Minibinder designs against corrinoid adenosyltransferase

Target, corrinoid adenosyltransferase: MANRLTNITTRTGDAGTTGLADGSRLGKDAPRIAALGEIDELNSLLGAILCEEMPAEVRELLVDIQHDLLDLGGELAVPGATFLKKTQLTRIEVAVERYNGELSPLKEFILPGGTRAAALAHLARTVCRRAERTLVALGHFEPVSEVARKYLNRLSDLLFVLGRWLNKSAGGGDVLWQKGRNA

Starting binder: MTVAERLQALIDSLTEEEVSARNKMYLRIFLRHVQRGLLSEAEARRTFGITARGIAARRRELARERGQ

The two are predicted to dock like this:
């Protein structure tokens, strides 16, 4: 995509519409278009996390997720398509169990922060939750794959777990909420 | 022609007014899924049919806008 971009203009959007991959055009406020935009934003945030230092295995996991999100975007942009597969969902679920198993149970609420990578992971988690809501909204109008919906649900869990794990990997720990701090 | 060959030919024929560069990328993702056997033959044919009909409809829409 980026290496092969040519002249891109915004004039095709003047009527408040945008196209899908089958040539159809929808209003920019349509649920499908909203979901596509959220998936794109989420994937961009993963790219931002990848700008930070992290263990190679986590880097590879996040890159694999970026590819999964492109499959999901294609599934939304190409009407009638189902590209995101159960095996991709299962890999997320396994990753949640693996990384969560390396963390101590939480005894307090945590603040979203620490290293820059951890902070960005928490931001991506909240964008992922918003993306899931747009997919649910789309589901009120059109069938949406349960695999796709569950994928975003599990991914938000993974991003929470990775936020904690990245802080631990960097030699720190959770940034704890202090009840009554400013009372 | 195979679904993959038909889809490739369709992608190559598209103008930006018909399908944006970004949406062509998604069609190439579709093509890759077909080429790698990640869709059943029936699923690939169904999805291609929806795509081809949509693009045909878009082409008729653009022709009407031009007075053709």
């Amino acid at each position: 995509m980026a290496n092969r971009l040519t002249n891109i203009t915004t004039r095709t959007g003047d009527a408040g519409t945008t196209g899908l991959a089958d040539g159809s055009r929808l209003g920019k406020d349509a649920p499908r278009i909203a979901a596509l935009g959220e998936i794109d934003e989420l994937n961009s945030l993963l790219g931002a996390i990848l700008c930070e230092e992290m263990p190679a295995e986590v880097r590879e996991l996040l890159v694999d997720i970026q590819h999964d999100l492109l499959d999901l975007g294609g599934e939304l942009a190409v009407p009638g398509a189902t590209f995101l597969k159960k095996t991709q969902l299962t890999r997320i679920e396994v990753a949640v169990e693996r990384y969560n198993g390396e963390l101590s149970p939480l005894k307090e609420f945590i603040l979203p922060g620490g290293t820059r990578a951890a902070a960005l992971a928490h931001l991506a988690r909240t964008v992922c939750r918003r993306a899931e809501r747009t997919l649910v909204a789309l589901g009120h109008f059109e069938p949406v794959s349960e695999v796709a919906r569950k994928y975003l649900n599990r991914l938000s869990d993974l991003l929470f777990v990775l936020g904690r794990w990245l802080n631990k990997s960097a030699g720190g720990g959770d940034v704890l909420w202090q009840k009554g701090r400013n009372a | 022609m195979t679904v993959a060959e038909r889809l490739q030919a369709l992608i190559d024929s598209l103008t930006e007014e018909e399908v944006s560069a970004r949406n062509k990328m998604y069609l190439r993702i579709f093509l890759r899924h077909v080429q790698r056997g990640l869709l059943s033959e029936a699923e690939a044919r169904r999805t291609f049919g929806i795509t081809a009909r949509g693009i045909a409809a878009r082409r008729r829409e653009l022709a009407r806008e031009r007075g053709q």

Every structure and effect described here is a prediction, and none rests on a binding measurement.

1. L38W/E41D changes a loop leucine whose backbone hydrogen-bonds to target Lys85, and a helix 3 glutamate with no lasting contact to the target. The design is a better predicted binder and becomes the current lead. Trp38 keeps the backbone bond, and Asp41 stays clear of the target. The hydrogen bond to the backbone of target Gly80 now comes from binder Arg46 instead of Thr47. This rearrangement may help, but neither replacement can be credited alone.

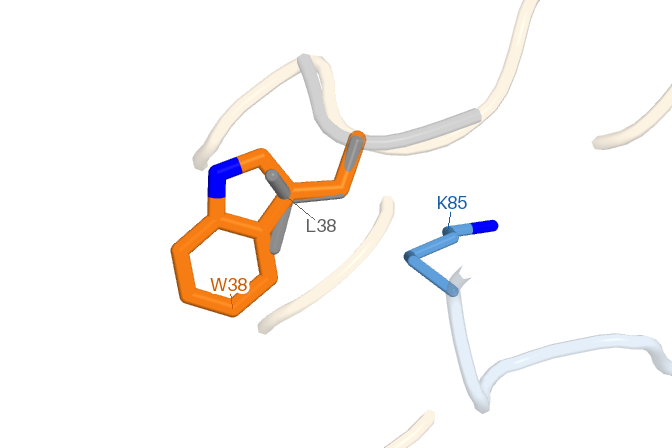
L38W beside target Lys85, with the old side chain in gray, the new one in orange and target residues in blue. Here and below, any dashes link polar atoms that lie close in one sampled model; a bond that most other predictions lack is treated as absent in the text.

2. N23S/H33M alters helix 2. Asn23 hydrogen-bonds to the backbone of target Gly19 and rests against target Leu20 and Ala21, while His33 hydrogen-bonds to target Asp71 and lies against Phe83. The modelled interaction gets much weaker, and the lead stands. No reliable placement on the target emerges. Serine may be too short to reach Gly19, and methionine cannot reproduce the histidine's hydrogen bond, so either could be responsible.

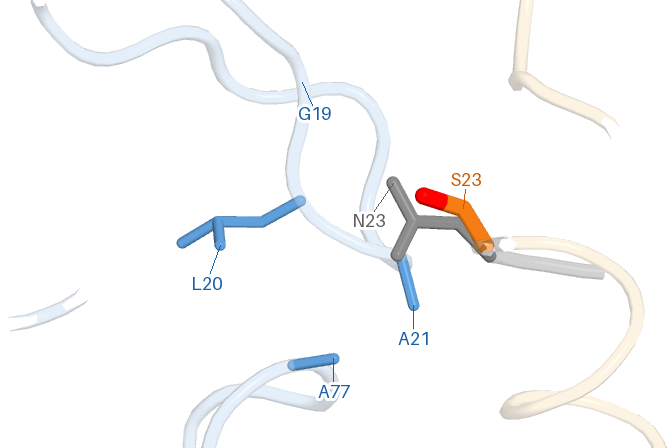
N23S near target Gly19, Leu20, Ala21 and Ala77, with the two designs superimposed.

3. E18D shortens an acidic loop residue that only grazes target Gly23. The replacement is predicted to boost binding and is carried forward. Asp18 touches Gly23 just as lightly, so the contacts do not explain the gain. Aspartate may suit the local backbone shape better.

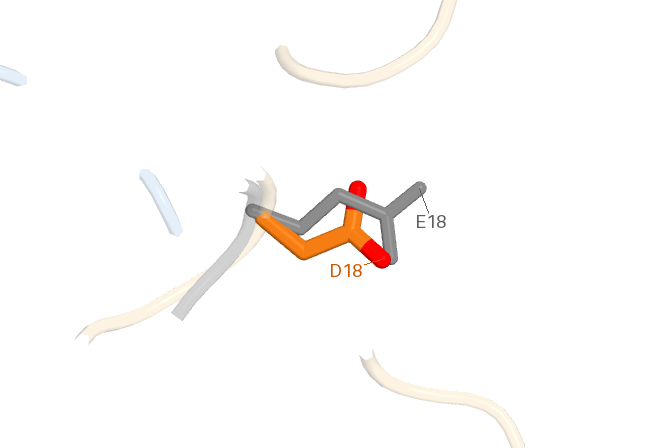
E18D, with no target residue close enough to be drawn.

4. W38G removes the loop tryptophan, which in the current lead only brushes target Lys85. Predicted binding is essentially unchanged, and Trp38 stays. Gly38 hydrogen-bonds to Lys85 through its backbone, as leucine did at the start. That bond needs no side chain, which probably explains the tolerance here.

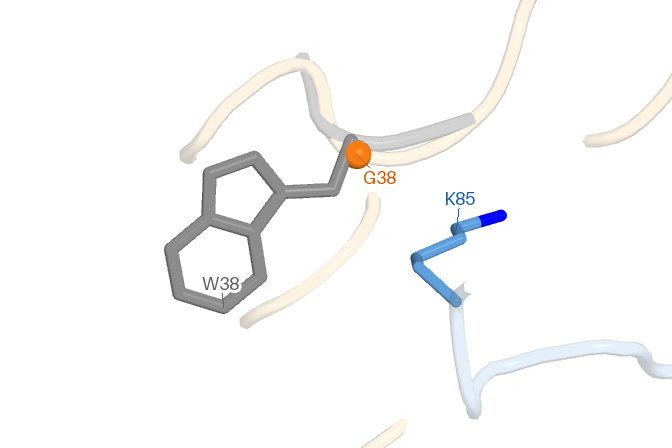
W38G beside target Lys85.

5. G54P puts proline in helix 3, at a glycine in marginal contact with target Asp22. The design is expected to be a far weaker binder and is dropped. It has no dependable bound arrangement. Proline lacks the amide hydrogen that a helix uses, and its ring may distort the backbone next to binder Ile55, which makes a main-chain hydrogen bond with Asp22.

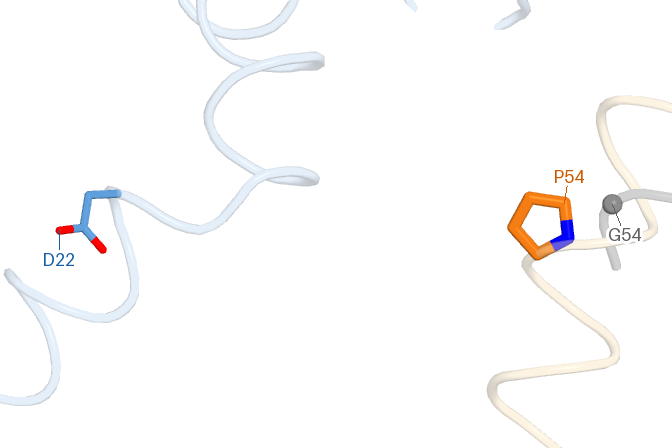
G54P beside target Asp22.

6. H33K/R58E replaces the histidine that meets target Asp71 and Phe83, along with a helix 3 arginine that lies against target Gly23, close to the like charge of target Arg25. The pair is predicted to diminish binding sharply and is not kept. The binder's position becomes uncertain. On charge alone, lysine should suit Asp71 and glutamate should suit Arg25, so the fit of the histidine ring or the arginine's packing may matter more than charge pairing.

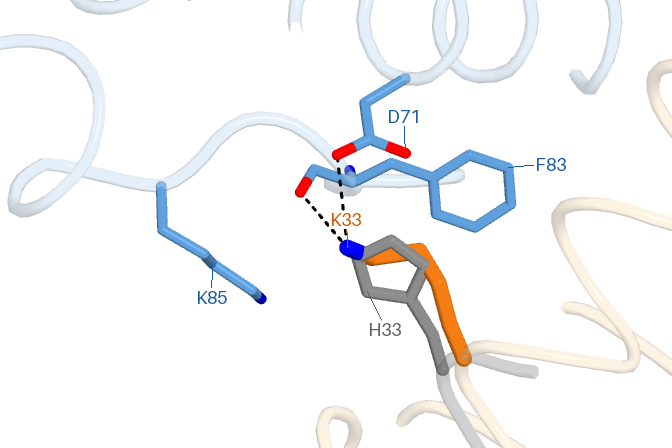
H33K among target Asp71, Phe83 and Lys85.

7. A21P/T47V changes a binder alanine at the beginning of helix 2, which has no persistent target contact, and a helix 3 threonine that sits against target Ala81. The modelled interaction gets stronger, and both replacements enter the lead. Pro21 remains off the interface, and Val47 keeps the Ala81 contact. Proline is often comfortable in a helix's first turn, and valine offers threonine's shape with a methyl in place of the hydroxyl, a plausible match for alanine. Either could supply the gain.

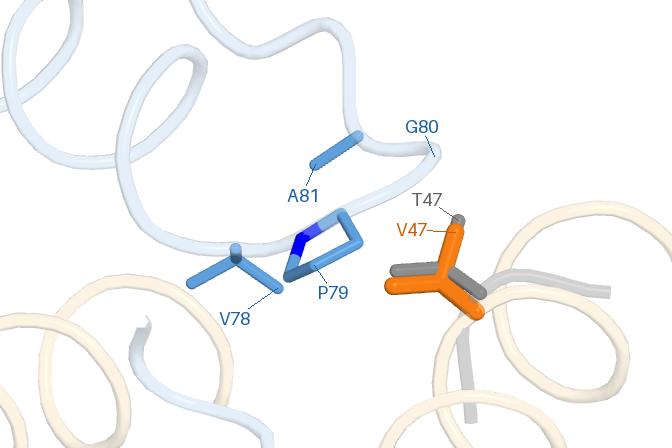
T47V beside target Val78, Pro79, Gly80 and Ala81.

8. L27E/V47A alters two nonpolar contacts, helix 2 Leu27 against target Ala21 and Val47 against target Ala81. This is a much poorer predicted binder, so the lead is retained. No well-defined complex forms in the model. Glutamate brings a charge to a nonpolar contact and alanine has less reach than valine, and the loss may come from one or both.

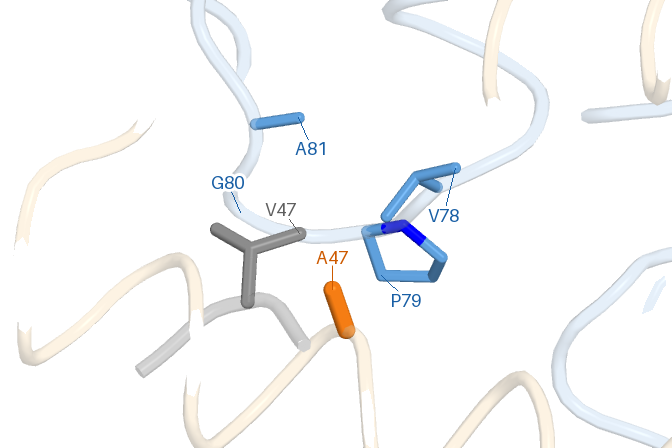
V47A beside target Val78, Pro79, Gly80 and Ala81.

9. V19I/Y26N enlarges a loop valine that touches target Ala21 and replaces a helix 2 tyrosine that spans target Leu36, Gly73, Gly74 and Ala77. Predicted binding falls steeply, and the design is set aside. Its docking is unresolved. Glycines and alanine leave a shallow surface on the target helix that a flat ring can cover but a small amide probably cannot. Y26N is therefore the likelier cause, although it is not tested alone.

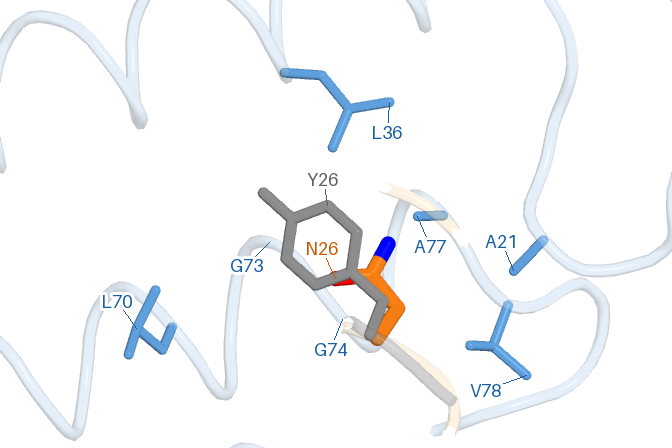
Y26N near target Leu36, Gly73, Gly74, Ala77 and their neighbours, with the two designs superimposed.

10. R22M/I50N replaces the helix 2 arginine that forms a salt bridge with target Asp40 and the helix 3 isoleucine that leans on target Pro79. The design is expected to be a weaker binder and is not adopted. Uncharged Met22 only skims Asp40, and Asn50 no longer holds a contact with the target. Binder Phe30 gains contact with target Val78, and binder Thr51 with target Asp22, but these apparently do not make up for the lost charge pair and nonpolar packing.

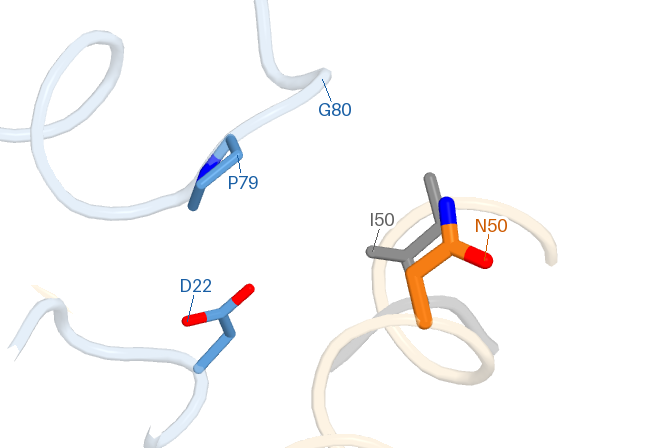
I50N near target Asp22, Pro79 and Gly80.

11. L39M exchanges a loop leucine that rests against target Phe83. The modelled interaction is about as strong as before, and the lead keeps Leu39. Met39 makes the same contact, suggesting that either of these similarly sized nonpolar side chains can cover this part of the ring.

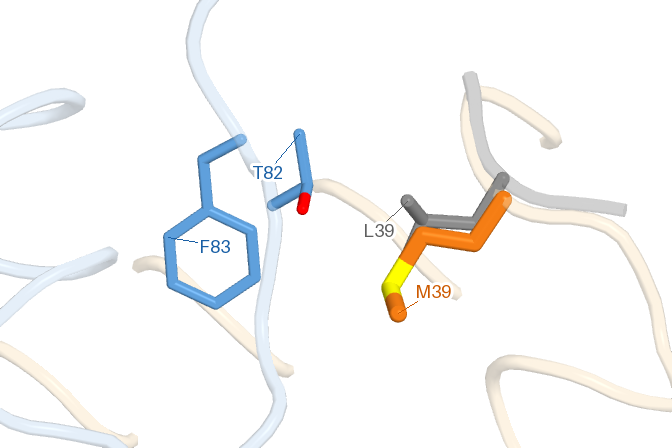
L39M beside target Thr82 and Phe83.

12. F30Y/E43M adds a hydroxyl to the helix 2 phenylalanine that meets target Phe83, and replaces a helix 3 glutamate in faint contact with target Thr82. The result is a far poorer predicted binder and is discarded. The binder docks differently: Tyr30 lies against target Ile33, Leu36 and Ala77 and hydrogen-bonds to the Ala77 backbone, while Met43 meets target Leu36, Ile39, Asp40, Leu70 and Gly73. The hydroxyl may fit poorly in the original site, or methionine may favor the other arrangement. New contacts at the edited residues need not mean a better interface overall.

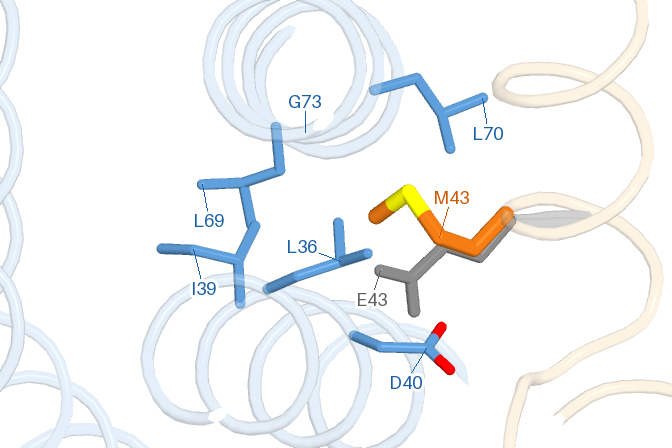
E43M among target Leu36, Ile39, Asp40, Leu69, Leu70 and Gly73, with the two designs superimposed.

13. F30L/V47I changes the side chains that touch target Phe83 and Ala81, respectively, keeping both nonpolar. The replacements are predicted to diminish binding, and neither is kept. Leu30 still meets Phe83, Ile47 reaches target Gly80 as well as Ala81, and binder Trp38 settles against target Lys85. The contacts alone do not explain the decline. Leucine may match Phe83 less well than an aromatic ring does, or isoleucine may crowd the target loop.

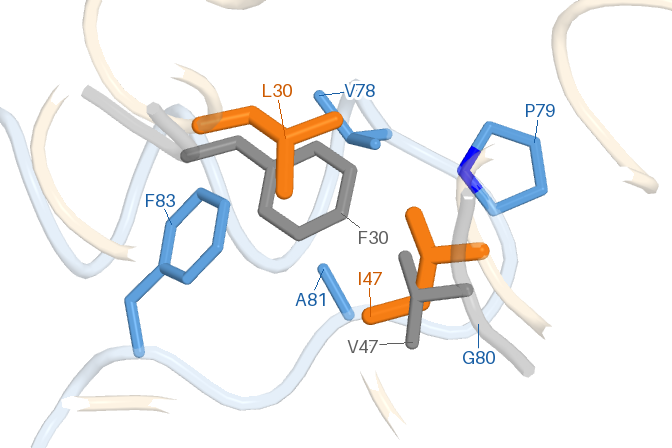
V47I and F30L near target Val78, Pro79, Gly80, Ala81 and Phe83.

14. R22F/E43F places aromatic rings at the arginine paired with target Asp40 and the glutamate at the fringe of target Thr82. The modelled interaction gets much weaker, leaving the lead as it is. The model finds no convincing way to seat the binder. Phenylalanine cannot form the salt bridge, and the added bulk at either position may explain why the loss exceeds that in design 10.

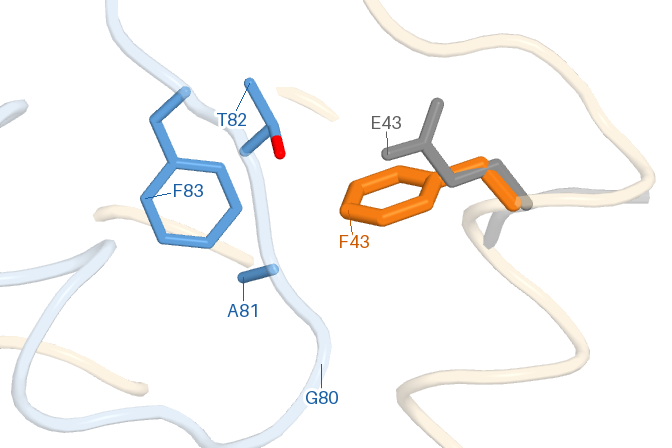
E43F near target Gly80, Ala81, Thr82 and Phe83, with the two designs superimposed.

15. V19I/G54P combines replacements at the valine touching target Ala21 and the glycine just within reach of target Asp22. The design is expected to be a much weaker binder and is not carried forward. Its placement is unreliable. G54P alone had the same effect in design 5, so proline is probably sufficient to explain this, and the effect of Ile19 remains unknown.

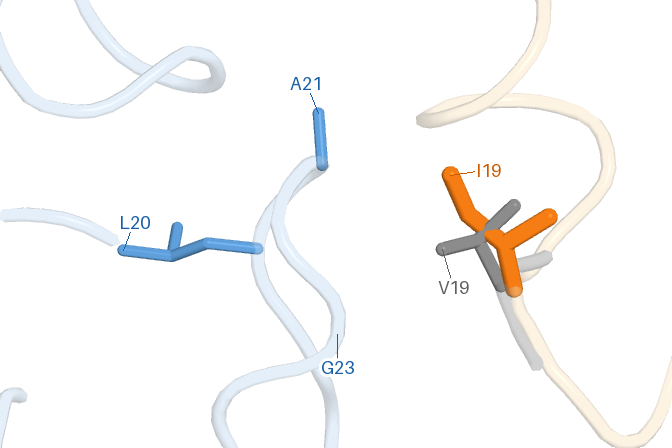
V19I near target Leu20, Ala21 and Gly23, with the two designs superimposed.

16. R46Y replaces the helix 3 arginine that hydrogen-bonds to the backbone of target Gly80. This single replacement is predicted to diminish binding greatly, so Arg46 stays. Tyr46 makes no sustained contact with the target, and the binder shifts. A long, flexible hydrogen-bond donor can probably reach this loop's backbone in a way that a rigid ring cannot.

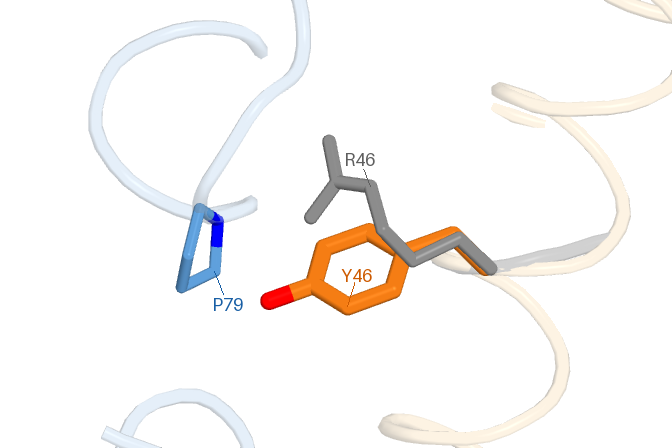
R46Y near target Pro79, with the two designs superimposed.

17. N23A/R58F removes the amide that bonds to target Gly19 and the arginine that lies by target Gly23 and Arg25. It is a much poorer predicted binder, and the lead is unchanged. The binder moves, bringing Ala23 against target Ile8 and Phe58 against target Thr9 and Arg11. Binder Leu27 leaves target Ala21, and binder Ile55 loses both its packing and its backbone bond with target Asp22. The original residues may help hold the binder along this target loop, though their contributions are not separated.

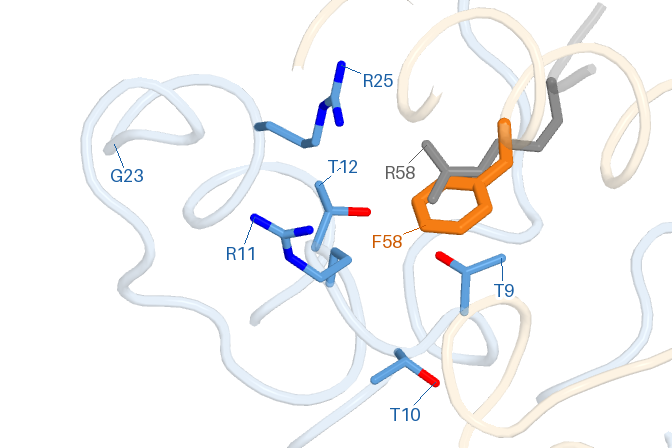
R58F near target Thr9, Thr10, Arg11, Thr12, Gly23 and Arg25.

The best overall is design 7, which carries E18D/A21P/L38W/E41D/T47V. It is expected to be a much stronger binder than the starting design, and its interface is modelled with confidence.

Final binder: MTVAERLQALIDSLTEEDVSPRNKMYLRIFLRHVQRGWLSDAEARRVFGITARGIAARRRELARERGQ

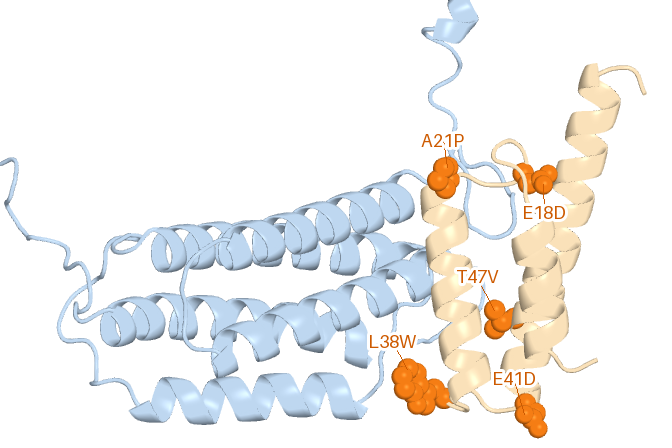
The whole final complex, with the target in pale blue, the binder in pale orange and side chains that differ from the start as orange spheres.

The predictions favor a binder whose helix 2 lays nonpolar side chains across the target: an aromatic Tyr26 over target Leu36, Gly73, Gly74 and Ala77, Met25 and Ile29 against target Leu70, and Ile29, Phe30 and His33 around target Phe83. Leucine or methionine at binder position 39 adds to the Phe83 cover. Nonpolar contacts also hold the target's loops, with Val19 and Leu27 at target Ala21, Val47 at target Ala81 and Ile50 at target Pro79.

The favored polar anchors are Arg22 for target Asp40, Asn23 for the target Gly19 backbone, His33 for target Asp71, Arg46 for the target Gly80 backbone, and the Ile55 main chain for target Asp22. Arg58 is best left by target Gly23 despite the nearby positive charge. Of these side chains, only Arg46 is tested alone, so the case for the others rests on paired replacements.

The predicted gains come from small or peripheral changes that preserve this interface, and position 38 tolerates very different sizes. The predictions argue most directly against proline at position 54 and tyrosine at position 46. With less certainty, they also argue against removing the polar anchors, shrinking or adding polarity to the nonpolar contacts, and placing large nonpolar residues at position 43.